# Mutating a minibinder against bacterial glycine cleavage system H protein

The target is bacterial glycine cleavage system H protein.

Target sequence: MSKTYFSKTHEYVTVDGDSAVIGISDFAQKALGNVVYVDMPEEGDEITAGEDFGAVESVKAASDLIAPVSGEVVETNEALVDNPRLVNDDCMANWIIKITLSDPSELDSLMDEDAYKAFCESEAAH

Starting binder sequence: GKKKRNEPSIFDILFEFKDKIYNINMAVRTKPFHDGRVQLVIFLLTGDLGIAKVYKFNSKKELEEFLKKNSIAELFEKTAKELLQ

Predicted starting complex, target first:
């Protein structure tokens, strides 16, 4: 059974056992607008919680992707190379990377869906 | 320099298309992979419009051969027409 957590920088992580997929939230993809490029790490790269692991470029902005958790990249979403708009179409289905978690305790610092919804409502007030 | 191999080359180009002149910002970068693959990434931005084109190669040698046949100026023009149509 998988569970989804969110960071304050609007990345999500959906965890299933030792594995997780990471992408950007609906709030983030709406704020960015039309995505034109996703800069992804390579398979075998290590990512570290709180550090950037890639970037998303849109017609409005470029934004670093900040790792919500630490792990080793085991897969990149190759569909996003030629069709980055998939992130806008369905950000939860179109994850960016898949990792093996190195420190599951880092999930304790993240928000569940309800907490994230409340966080986004407070951010929308600016 | 040699220390920033992934740093993009950036250009501002005035481009005429269908009787309008656009100021197009182009960024060109290469992205090497551990296994020898290389990607050439061309970004164009103008006003509210943007596009990225990714060209994939199995090796740096394939990229070099591609660029002998397709100059950066030619790739810019093709990409700009796609962006603006």
């Amino acid at each position: 059974m998988s569970k989804t957590y969110f960071s304050k920088t609007h990345e999500y992580v959906t965890v299933d056992g030792d594995s997780a997929v990471i992408g950007i939230s609906d709030f983030a993809q709406k704020a960015l607008g039309n995505v034109v490029y996703v800069d992804m790490p390579e398979e075998g790269d290590e990512i570290t919680a709180g550090e950037d692991f890639g970037a998303v470029e849109s017609v409005k902005a470029a934004s670093d992707l900040i790792a919500p958790v630490s792990g080793e990249v085991v897969e990149t979403n190759e569909a996003l190379v030629d069709n980055p708009r998939l992130v806008n179409d369905d950000c939860m289905a179109n994850w960016i990377i898949k990792i093996t978690l190195s420190d599951p305790s880092e999930l304790d610092s993240l928000m569940d869906e309800d907490a994230y919804k409340a966080f986004c409502e407070s951010e929308a007030a600016h | 320099g040699k220390k920033k191999r992934n740093e993009p080359s950036i250009f501002d180009i005035l481009f005429e298309f269908k009787d309008k002149i656009y100021n197009i910002n182009m960024a060109v970068r290469t992205k090497p992979f551990h296994d020898g693959r290389v990607q050439l990434v061309i970004f164009l931005l103008t006003g509210d419009l943007g596009i990225a084109k990714v060209y994939k190669f199995n090796s740096k040698k394939e990229l070099e051969e591609f660029l002998k046949k397709n100059s950066i100026a030619e790739l810019f023009e093709k990409t700009a027409k796609e962006l603006l149509q």

All structures and outcomes here come from computation, and none is measured in an assay.

## p.Val41Trp

The predicted effect of p.Val41Trp on affinity is strongly detrimental. In the parent sequence, Val41 on strand 3 rests against target Tyr37, while the mutant has no reliable bound model. Tryptophan is probably too bulky for this spot.

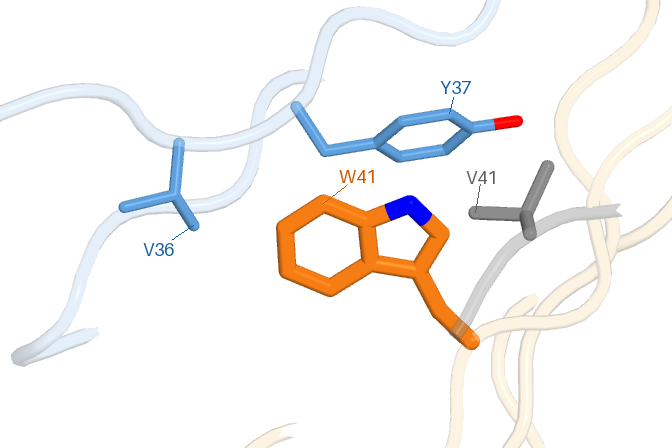
Binder mutation p.Val41Trp, with the old side chain gray, the new one orange, and target Val36 and Tyr37 blue. Here and below, any dashes link polar atoms that lie close in one sampled model; some don't hold up in repeat predictions, and the text doesn't count them.

## p.Arg29Met + p.Phe33Trp

Swapped into the parent sequence, p.Arg29Met + p.Phe33Trp severely impairs predicted binding. On the binder's strand 2, Arg29 forms a salt bridge with target Glu57 and Phe33 lies against target Glu42. The mutant cannot be placed with confidence, and neither mutation can be blamed individually.

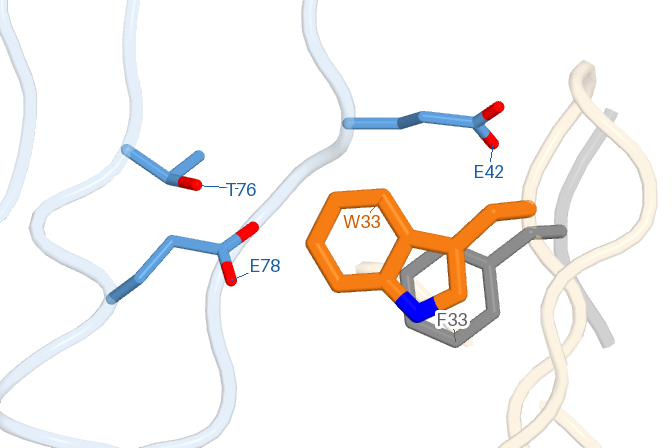
Mutation p.Phe33Trp with target Glu42, Thr76 and Glu78.

## p.His34Met

Computed affinity after p.His34Met stands far below that of the parent sequence. The binder's loop residue His34 touches target Glu42, hydrogen bonds to it through the backbone, and also hydrogen bonds to target Asp45. Methionine lacks the polar ring, which may matter near these acids, though the mutant's pose is uncertain.

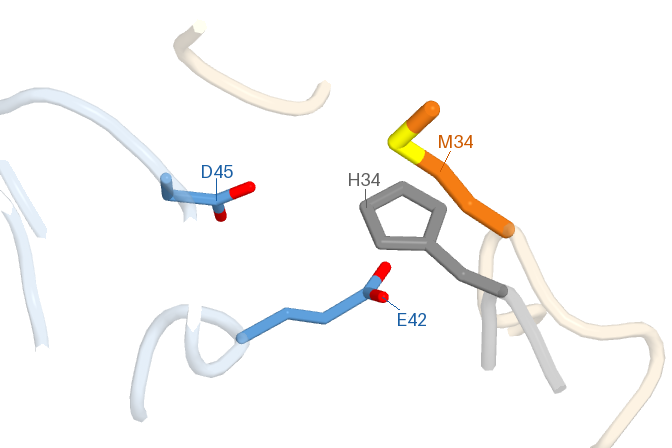
Mutation p.His34Met with target Glu42 and Asp45.

## p.Gln39Val

Carrying p.Gln39Val, the binder is expected to bind much more weakly than the parent sequence. Gln39 on strand 3 only grazes target Val81, and the mutant yields no dependable complex. So faint a contact does not explain the loss.

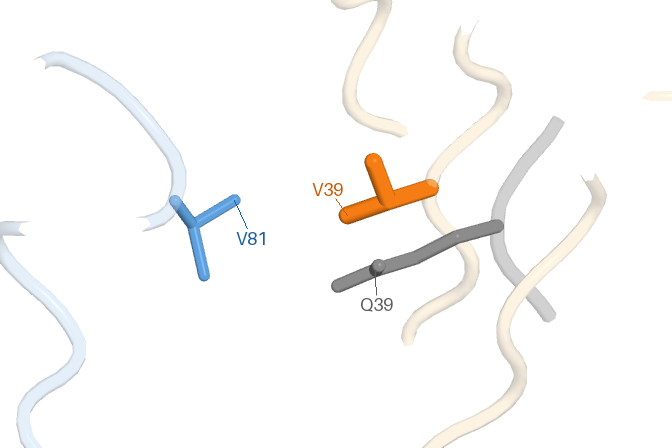
Mutation p.Gln39Val with target Val81.

## p.His34Tyr

Honestly, the p.His34Tyr mutant looks like a big step backward in the prediction. No trustworthy pose shows what becomes of histidine's contacts with target Glu42 and Asp45. An aromatic ring with a hydrogen-bonding group is apparently not enough, so histidine's size or geometry may count.

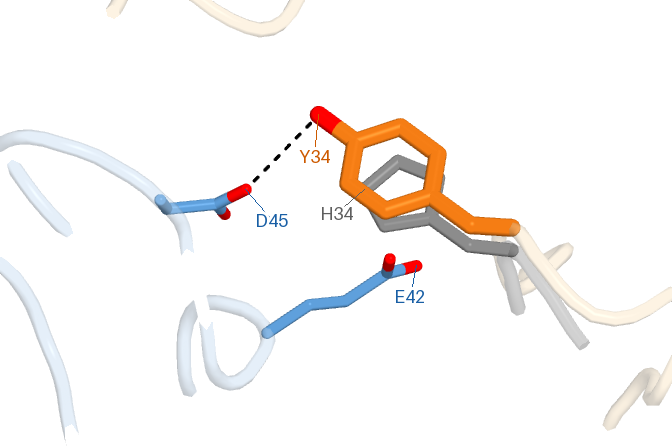
Mutation p.His34Tyr with target Glu42 and Asp45.

## p.His34Trp + p.Gly50Ser

In modelled binding, p.His34Trp + p.Gly50Ser badly underperforms the parent sequence. It replaces the binder's His34 again and adds a side chain where strand 4 skims target Val36 and Val59. The bound arrangement is unresolved. Earlier mutants make position 34 a suspect, but serine could contribute too.

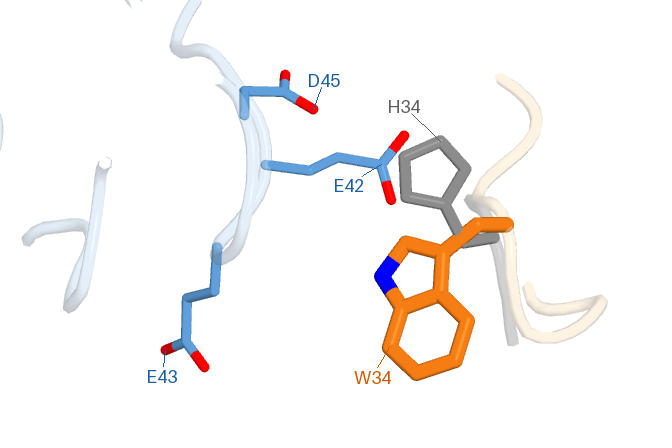
Mutation p.His34Trp, laid onto the parent's pose, with target Glu42, Glu43 and Asp45.

## p.Phe43Arg

The expected effect of p.Phe43Arg on affinity is strongly beneficial. Phe43 on strand 3 hardly reaches target Glu57, whereas arginine forms a salt bridge with it and leans on target Val36. A flexible, charged side chain plausibly suits this acidic spot better than a hydrophobic ring.

Elsewhere, binder Arg5 gains a salt bridge to target Asp52, while binder His34 and Ala52 lose their contacts with target Asp45 and Tyr37, respectively. This mutant becomes the parent sequence.

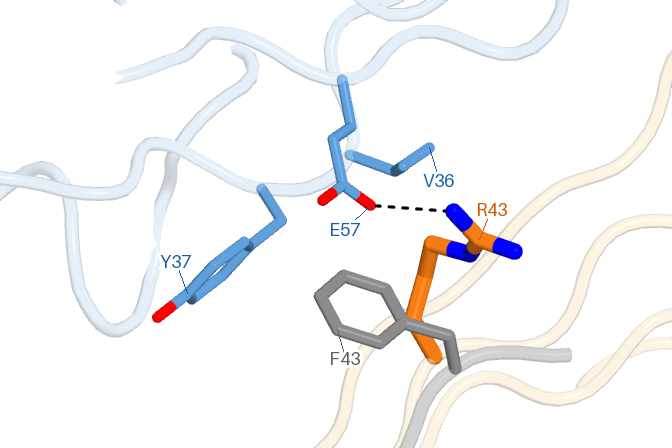
Mutation p.Phe43Arg with target Val36, Tyr37 and Glu57.

## p.Lys31Ile + p.Leu45Tyr

Introducing p.Lys31Ile + p.Leu45Tyr into the parent sequence sharply reduces predicted binding. Lys31 on strand 2 makes a salt bridge to target Asp39 and a hydrogen bond to the backbone of target Met40, and isoleucine's side chain can do neither. Leu45 on strand 3 just brushes target Val36, Ser58 and Val59. The mutant has no convincing pose, and either mutation could be responsible.

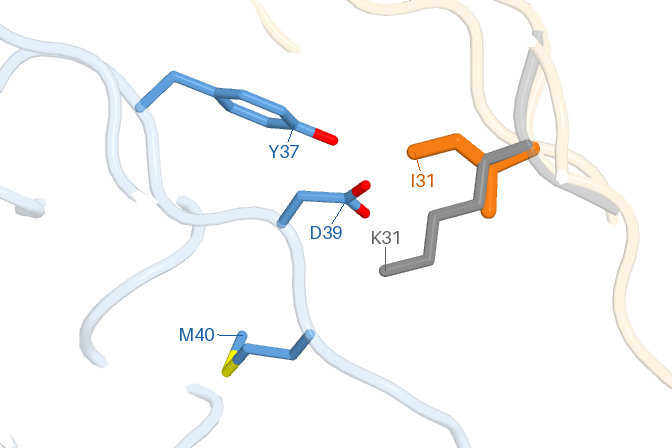
Mutation p.Lys31Ile, laid onto the parent's pose, with target Tyr37, Asp39 and Met40.

## p.Lys56Leu

Predicted affinity after p.Lys56Leu falls below that of the parent sequence. Lys56 on strand 4 pairs with target Asp82, while leucine finds no lasting partner. Losing that salt bridge likely costs more than the binder gains from a new one between its Lys3 and target Asp45.

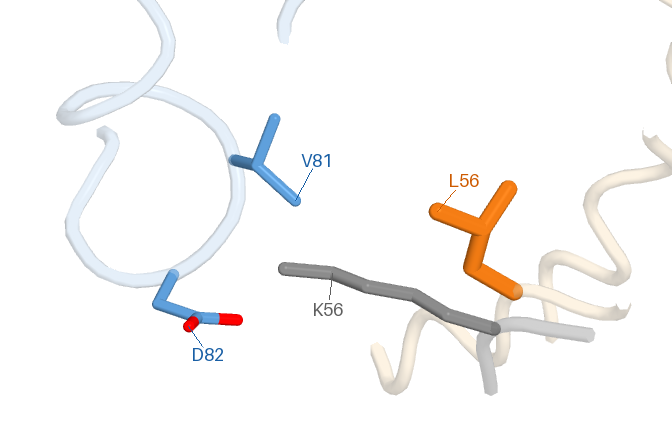
Mutation p.Lys56Leu with target Val81 and Asp82.

## p.Arg29Trp

With p.Arg29Trp, the binder forms a stronger modelled interaction than the parent sequence does. Position 29 gives up its salt bridge to target Glu57 but stays against target Tyr37, where the broad indole ring may fit better. Binder Ala52 regains contact with that tyrosine, and binder Arg5 switches from target Asp52 to Glu57, perhaps compensating for the lost charge. The mutation is carried forward.

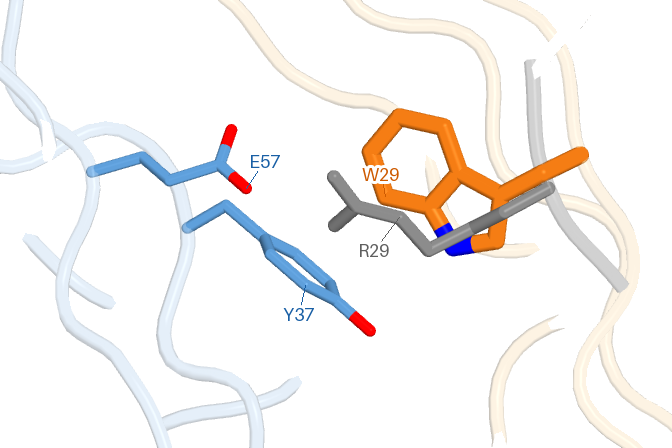
Mutation p.Arg29Trp with target Tyr37 and Glu57.

## p.Lys3Trp

The p.Lys3Trp mutant looks like a wash for predicted binding. In the binder's N-terminal loop, Lys3 forms a salt bridge with target Asp64. Tryptophan instead nestles among target Asp39, Pro41, Asp52, Phe53, Gly54 and Ala55, hydrogen bonding to the Phe53 backbone. The new packing may merely offset the lost charge pair, and the parent sequence is retained.

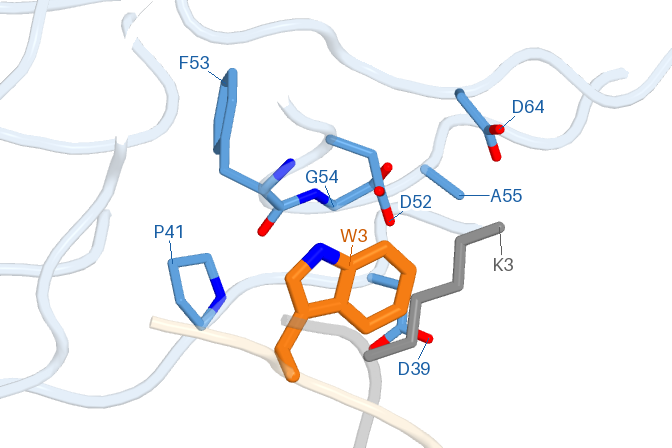
Mutation p.Lys3Trp with target Asp39, Pro41, Asp52 through Ala55, and Asp64.

## p.Lys3Trp + p.Asn6Pro

In computed binding, p.Lys3Trp + p.Asn6Pro outperforms the parent sequence. Binder Trp3 again trades the salt bridge for the same patch, now hydrogen bonding to target Asp39. Binder Pro6 also rests on Asp39, whereas Asn6 has no consistent contact.

Nearby, binder Gly1 gains a backbone-to-backbone hydrogen bond with target Glu46, and binder Lys2 gains a hydrogen bond to target Thr48 and a salt bridge to Glu51. Salt bridges from binder Lys4 and Arg5 to target Asp45 and Glu57 disappear.

Since tryptophan alone is neutral, adding proline makes the difference, possibly by stiffening the loop. Whether proline helps without tryptophan is untested. Both mutations join the parent sequence.

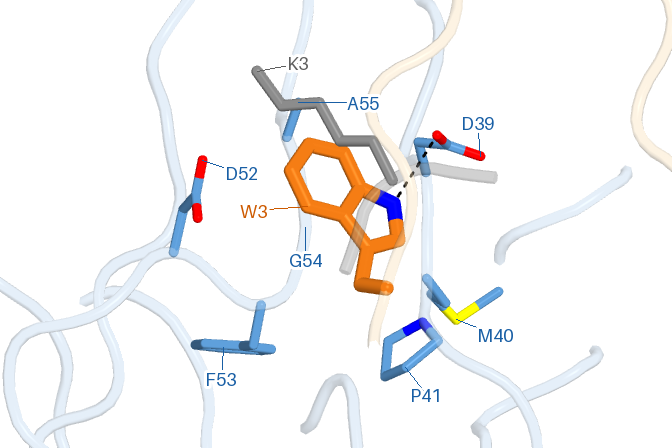
Mutation p.Lys3Trp with target Asp39 through Pro41 and Asp52 through Ala55.

## p.Arg43Ala

Essentially no effect on affinity is expected from p.Arg43Ala. Alanine loses the salt bridge to target Glu57 and scarcely touches that residue. The earlier gain here may therefore owe much to removing phenylalanine, or later mutations may have made the bridge dispensable. The parent sequence keeps Arg43.

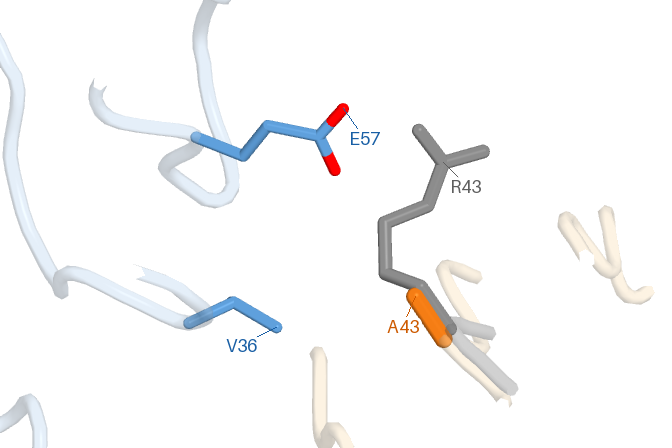
Mutation p.Arg43Ala with target Val36 and Glu57.

## p.Asp19Gly

Placed in the parent sequence, p.Asp19Gly leaves predicted binding about the same. Neither residue at this binder loop position holds a contact with the target, which probably explains the indifference. The mutation is not kept.

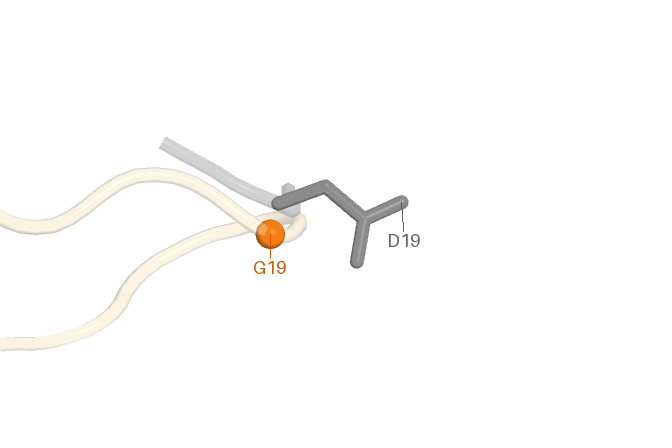
Mutation p.Asp19Gly, with no target residue close enough to draw.

## p.Trp29Lys + p.Val41Phe

Modelled affinity after p.Trp29Lys + p.Val41Phe sits far below that of the parent sequence. Both positions still touch target Tyr37, and lysine adds salt bridges to target Asp39 and Glu57, but binder Ala52 loses its contact with the tyrosine. Crowding at position 41 would fit the p.Val41Trp result, although losing the binder's Trp29 could also matter.

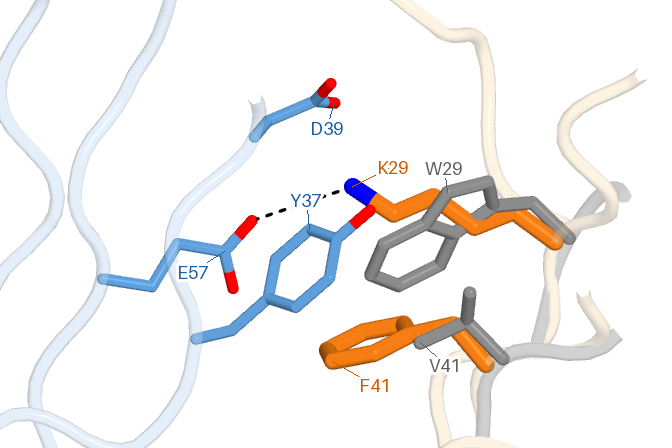
Mutations p.Trp29Lys + p.Val41Phe with target Tyr37, Asp39 and Glu57.

## p.Lys61Glu

Carrying p.Lys61Glu, the binder roughly matches the parent sequence in predicted binding. This position on helix 1 has no persistent target contact with either charge. Binder Arg43 picks up some packing against target Glu57, to no evident benefit, and the parent sequence stands.

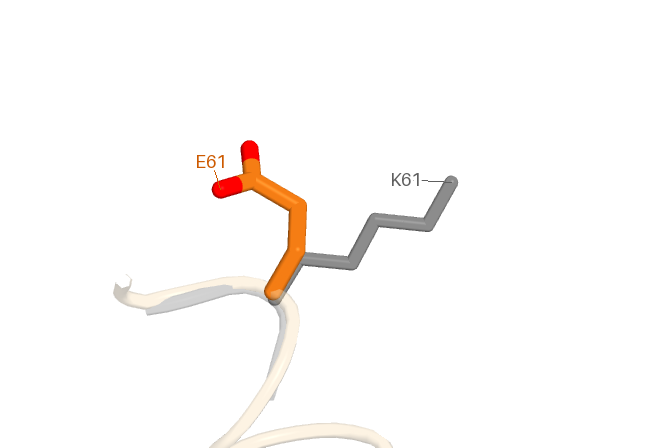
Mutation p.Lys61Glu, with no target residue near enough to show.

## p.Lys3Trp + p.Asn6Pro + p.Arg29Trp + p.Phe43Arg

The best design overall carries these four mutations. Its interface is confidently modelled, and its predicted binding is far better than that of the starting binder.

Final binder sequence: GKWKRPEPSIFDILFEFKDKIYNINMAVWTKPFHDGRVQLVIRLLTGDLGIAKVYKFNSKKELEEFLKKNSIAELFEKTAKELLQ

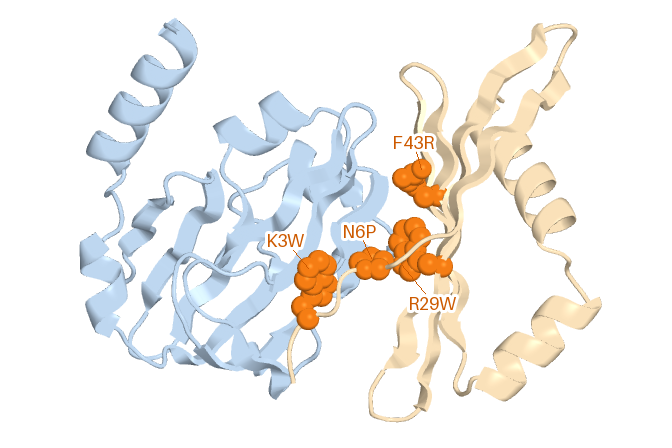
The whole final complex, with the target pale blue, the binder pale orange, and side chains that differ from the start as orange spheres.

The predictions favor a snug hydrophobic cluster around target Tyr37, built from binder Trp29, Val41, Ala52 and Val54. A large aromatic suits position 29, while both mutants with one at position 41 fare badly.

Around that cluster, they favor lysines at binder positions 31 and 56, facing target Asp39 and Asp82, and keeping binder Phe33 and His34 beside target Glu42. Binder position 43 does better with arginine than phenylalanine, though alanine serves about as well in the final design. At the binder's N-terminus, Trp3 together with Pro6 is preferred near target Asp39.

The predictions argue against replacing the binder's His34, changing its Gln39 to valine, or making its Lys56 hydrophobic. They also warn against chasing contacts for their own sake: even on this acidic target, extra salt bridges or packing need not improve computed binding.